Side-chain replacements in a minibinder for a cyanobacterial acyltransferase

The target is an acyltransferase from Cyanobacteriota, possibly one domain of it: MQTAQDKKLRYQICCEKLPLAVYREVAAHLRQVEGVETGLIPQQSQHFDYTQSQVGGLWVEYSEQVNPGARQQVDRILAYYSDRFGPWEPS

The starting binder is: GLEELKNLVERVANEILKEGIEPSPPVWLGKEDNFYRIRISILLYKEGILVASFREEIIVPLDSSEEEIEKKVRERIEKVIKKKYPKYFKNQ

Every structure and outcome here is a computed prediction rather than a measurement.

The first variant carries I49L in binder strand 3, where isoleucine rests against target Y11. Its predicted bond with the target is weaker than in the starting design, which remains the reference. No reliable pose emerges. Since leucine is equally hydrophobic, side-chain shape may matter here.

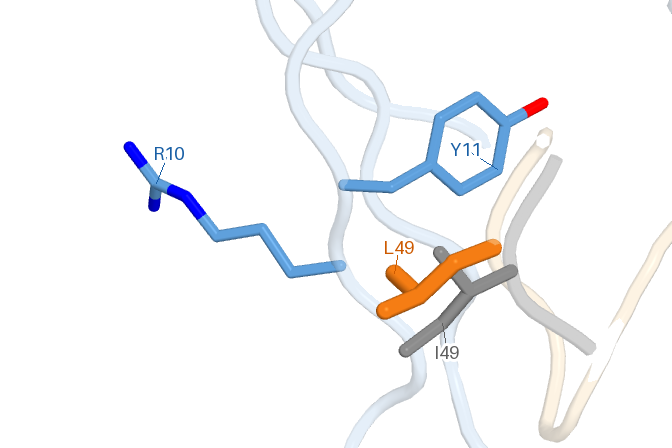
I49L near target R10 and Y11, with the old side chain gray, the new one orange and target residues blue. Each close-up shows one of several predicted models, with close polar atoms joined by dashes; the text follows the consensus of the predictions, so the two can differ.

R55E, also in strand 3, replaces an arginine that forms a salt bridge with target D83. Scoring suggests much poorer binding. The new contacts are uncertain, but glutamate probably turns attraction to D83 into repulsion.

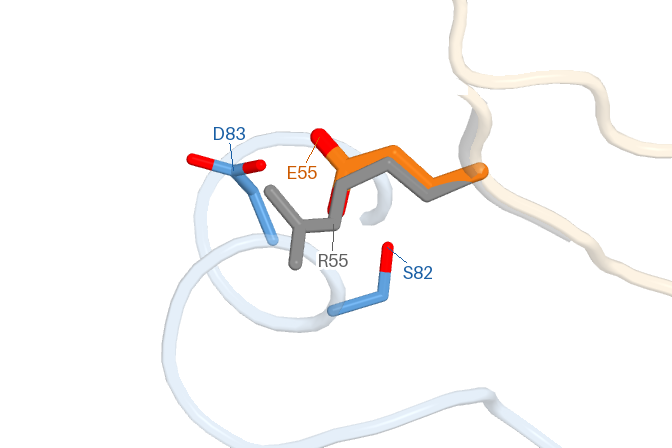
R55E beside target S82 and D83.

Y45I changes a strand 2 tyrosine that lies against target Y11 and D75 and hydrogen-bonds to the latter. Predicted association is strongly disfavored relative to the reference. The binder cannot be placed reliably, plausibly because isoleucine supplies neither the ring nor the hydroxyl.

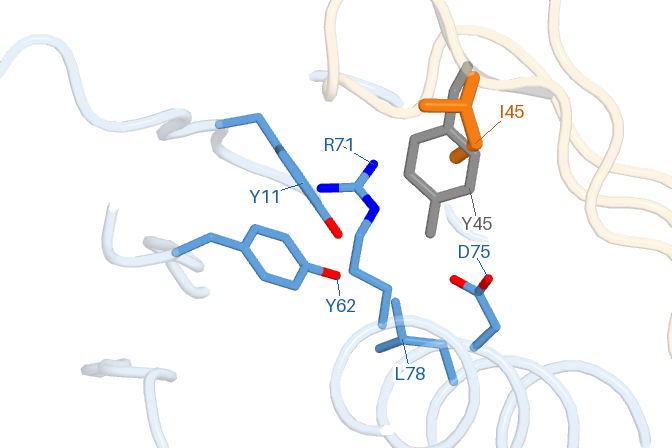
Y45I among target Y11, D75 and L78.

W28F in strand 1 comes with L43I in strand 2. The tryptophan touches target A79, and the leucine target D75. The modelled bond is much stronger, and this variant becomes the reference. F28 has no steady contact, while I43 reaches target L78 as well as D75. Binder V27 and L29 now meet target A79 in place of binder P26, and binder S24 and S53 lose their hydrogen bonds to the target. Better hydrophobic packing may outweigh those losses, though neither replacement can be credited alone.

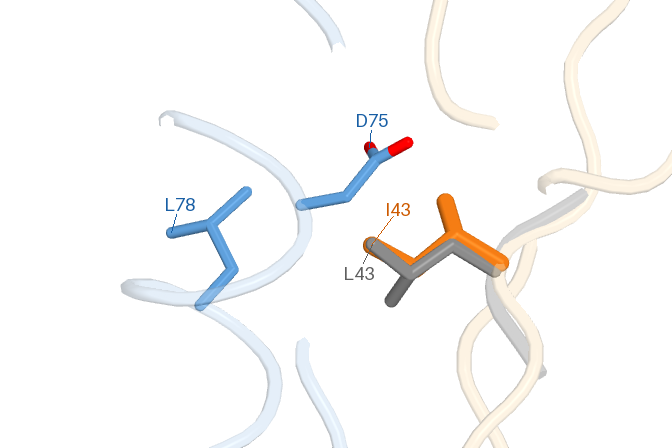
L43I beside target D75 and L78.

L29E and I49E put acids in strands 1 and 3, where the leucine contacts target A79 and D83 and the isoleucine target Y11. Scoring suggests far poorer binding. No dependable pose results. Both replacements trade a hydrophobic side chain for a charged one, and target D83 may repel binder E29.

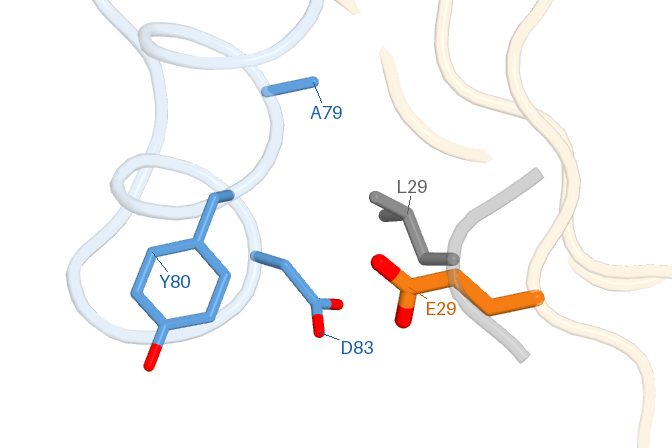
L29E near target A79, Y80 and D83.

S53G removes a strand 3 side chain that rests on target W88, while S65D alters a loop residue without steady target contact. Computed association is strongly disfavored. The binder adopts a different pose, with G53 grazing target Y80 and D65 still unengaged. Glycine may loosen the strand, although its effect is not isolated.

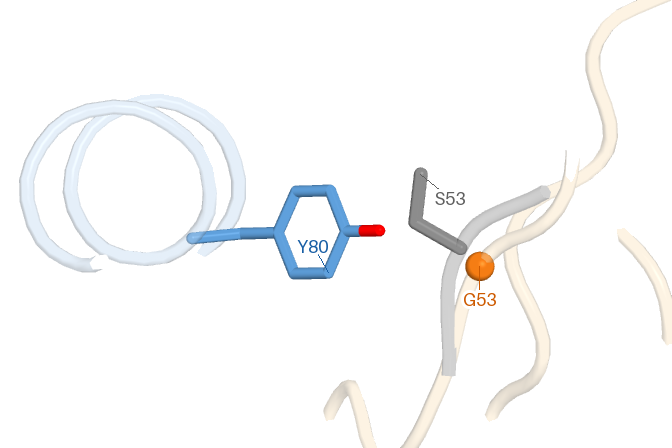
S53G with target Y80, the earlier binder laid onto the new pose.

G48L and V51F enlarge a loop glycine that brushes target L9, Y11 and R71 and a strand 3 valine that just reaches target P90. The predicted bond is much weaker than in the reference. The new contacts are unresolved. There may be too little room, or the loop may need glycine's flexibility.

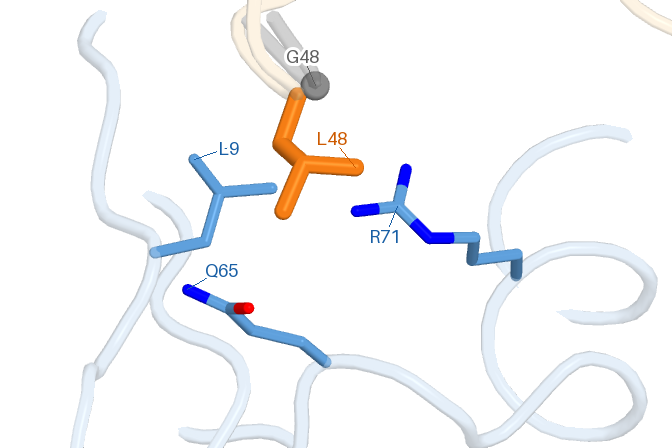
G48L near target L9, Q65 and R71.

L29I and L50I reshape two leucines, the first against target A79 and D83, the second, in strand 3, against target Y11 and I13. Scoring suggests much poorer binding. The pose is uncertain, but branching nearer the backbone may spoil the fit at either site.

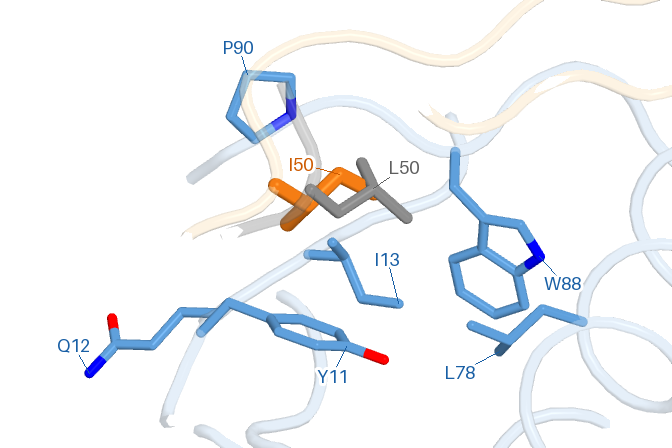
L50I among target Y11, I13, W88 and P90.

E47D shortens a loop residue that grazes target L9, and R55V removes the arginine paired with target D83. Predicted association is heavily disfavored, with no trustworthy pose. Taken with R55E, this hints that losing the arginine is costly even without added repulsion, though E47D may contribute.

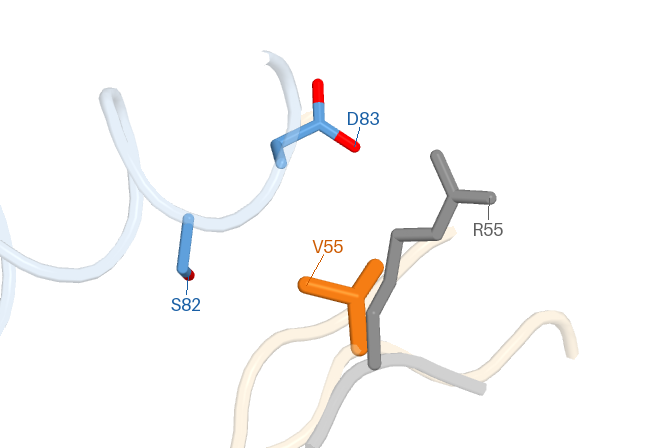
R55V beside target S82 and D83.

Y45K replaces the tyrosine that touches target Y11 and hydrogen-bonds to target D75, while V51L enlarges the valine near target P90. The modelled bond is far weaker, and the binder's placement is unclear. Lysine could in principle pair with D75, so this result, like Y45I, may reflect a need for the aromatic ring.

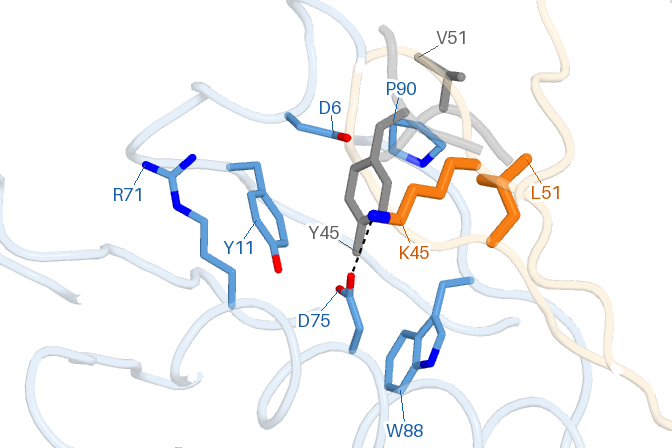
Y45K and V51L with target Y11, D75, W88 and P90.

L50V shrinks the leucine on target Y11 and I13, and V51W adds bulk where valine skims target P90. Scoring suggests far poorer binding. No contacts can be assigned reliably, but V50 may fall short of its partners, a loss that tryptophan next door apparently cannot repair.

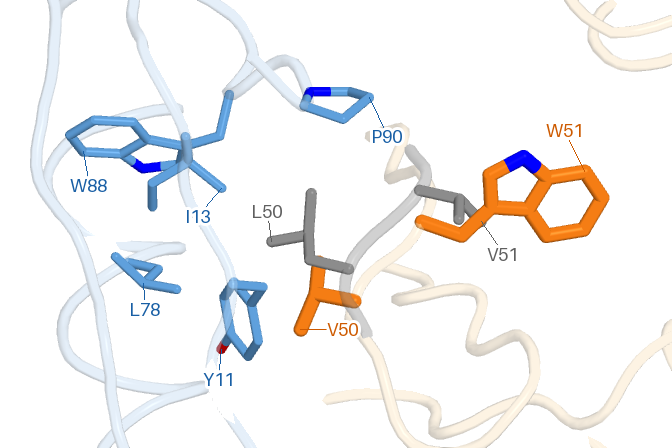
L50V and V51W near target Y11, I13 and P90.

S41R replaces a strand 2 serine against target A79, while I43L restores leucine where isoleucine meets target D75 and L78. Computed association is strongly disfavored, and no clear pose emerges. The starting design has a defined pose with L43, so crowding by arginine is a likely contributor.

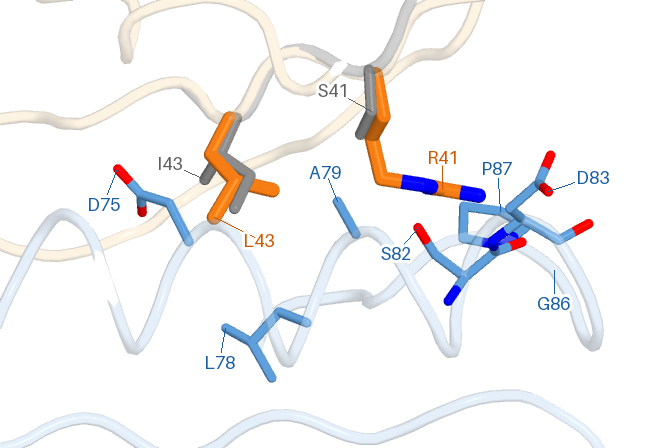
S41R and I43L along target D75, L78, A79 and S82.

V27T adds a hydroxyl in strand 1, where valine contacts target D75, R76 and A79, and V51A trims the valine near target P90. The predicted bond is much weaker. T27 keeps target R76 and A79 but loses D75, and A51 still grazes target P90. Binder S53 exchanges packing against target W88 for a hydrogen bond to its backbone. Reduced hydrophobic contact may matter, but these modest changes hardly explain so large a drop.

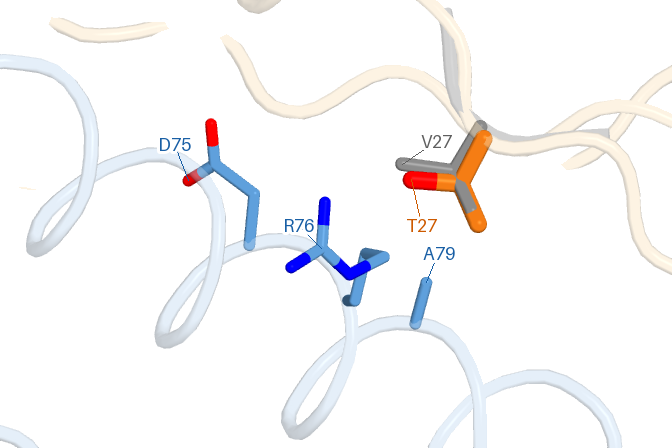
V27T beside target D75, R76 and A79.

R39E reverses the charge of a strand 2 arginine salt-bridged to target D83, and V51L again alters the valine by target P90. Scoring suggests much poorer binding. The pose is unresolved. Repulsion from D83 is plausible, although V51L could share responsibility.

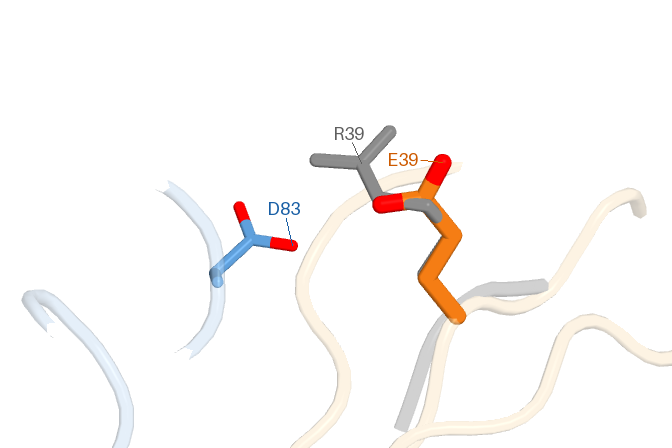
R39E near target D83.

P26S replaces a strand 1 proline that has no steady target contact in the reference. Predicted association is favored, and this variant becomes the reference. S26 only brushes target D75 and A79, but binder S24 regains its hydrogen bond to target D75, and binder F28 settles on target A79 and D83. Binder V27 and L29 give up contacts. Proline restricts the backbone and lacks an amide hydrogen, so removing it probably lets the strand sit differently.

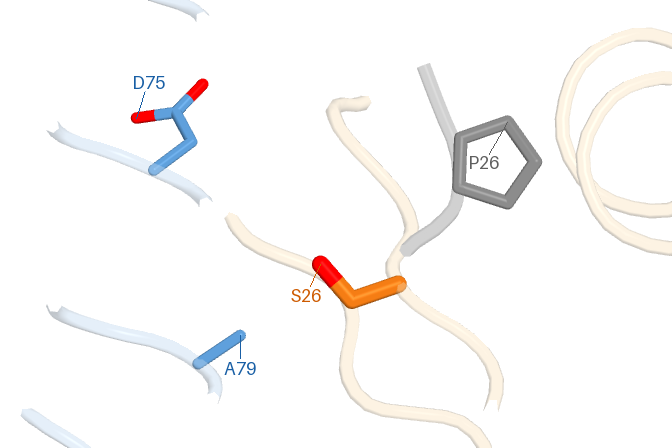
P26S near target D75 and A79.

S41T adds a methyl group to a serine now hydrogen-bonded to target S82, and L50F replaces the leucine now touching target Y11, I13 and P90. The modelled bond is stronger than in the reference, and both replacements are kept. T41 rests on target A79 instead, while F50 retains the leucine's partners and adds target W88 and E89. Binder R39 gains packing against target D83, while binder I49 and S53 lose theirs against target Y11 and W88, respectively. The ring may fill this hydrophobic patch better, though the two replacements are not tested separately.

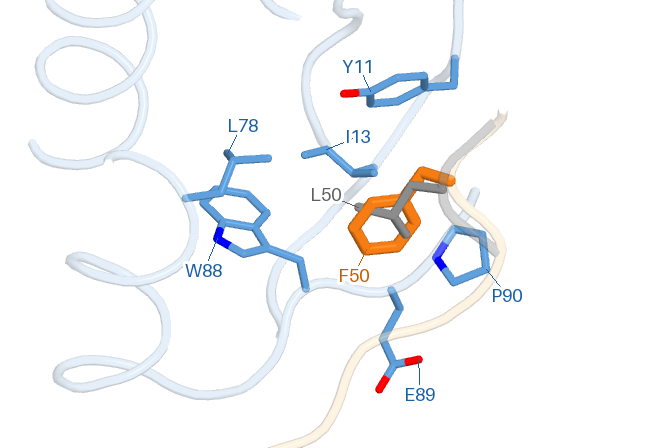
L50F among target Y11, I13, W88, E89 and P90.

The best design, predicted to bind far better than the start, combines P26S, W28F, S41T, L43I and L50F: GLEELKNLVERVANEILKEGIEPSPSVFLGKEDNFYRIRITIILYKEGIFVASFREEIIVPLDSSEEEIEKKVRERIEKVIKKKYPKYFKNQ

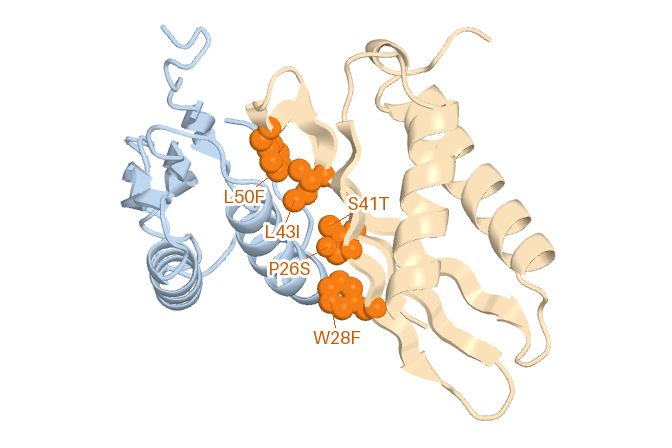
The final complex, with the target pale blue, the binder pale orange and the replaced side chains as orange spheres.

Against this target, the predictions favor binder strands that cover a helix and the hydrophobic patch beside it. Along the helix, they favor phenylalanine at binder position 28 and a small residue such as threonine at 41, both over target A79, with isoleucine at 43 against target D75 and L78. The helix's charged residues take polar partners: binder E22 pairs with target R71, binder S24 and Y45 hydrogen-bond to target D75, and binder R39 pairs with target D83. Arginine is also preferred at binder position 55, where it ends up hydrogen-bonding to the backbone of target S82 and D83.

On the patch, the predictions favor aromatic rings, with binder Y45 against target Y11 and binder F50 among target Y11, I13, W88 and P90, while binder S53 hydrogen-bonds to the backbone of target W88. They argue against proline at binder position 26, leucine at 49, loss of the tyrosine at 45 and acids facing target D83. Less certainly, because the evidence comes from paired replacements, they also discourage bulky side chains at 41, 48 and 51, valine or isoleucine at 50, and glycine at 53.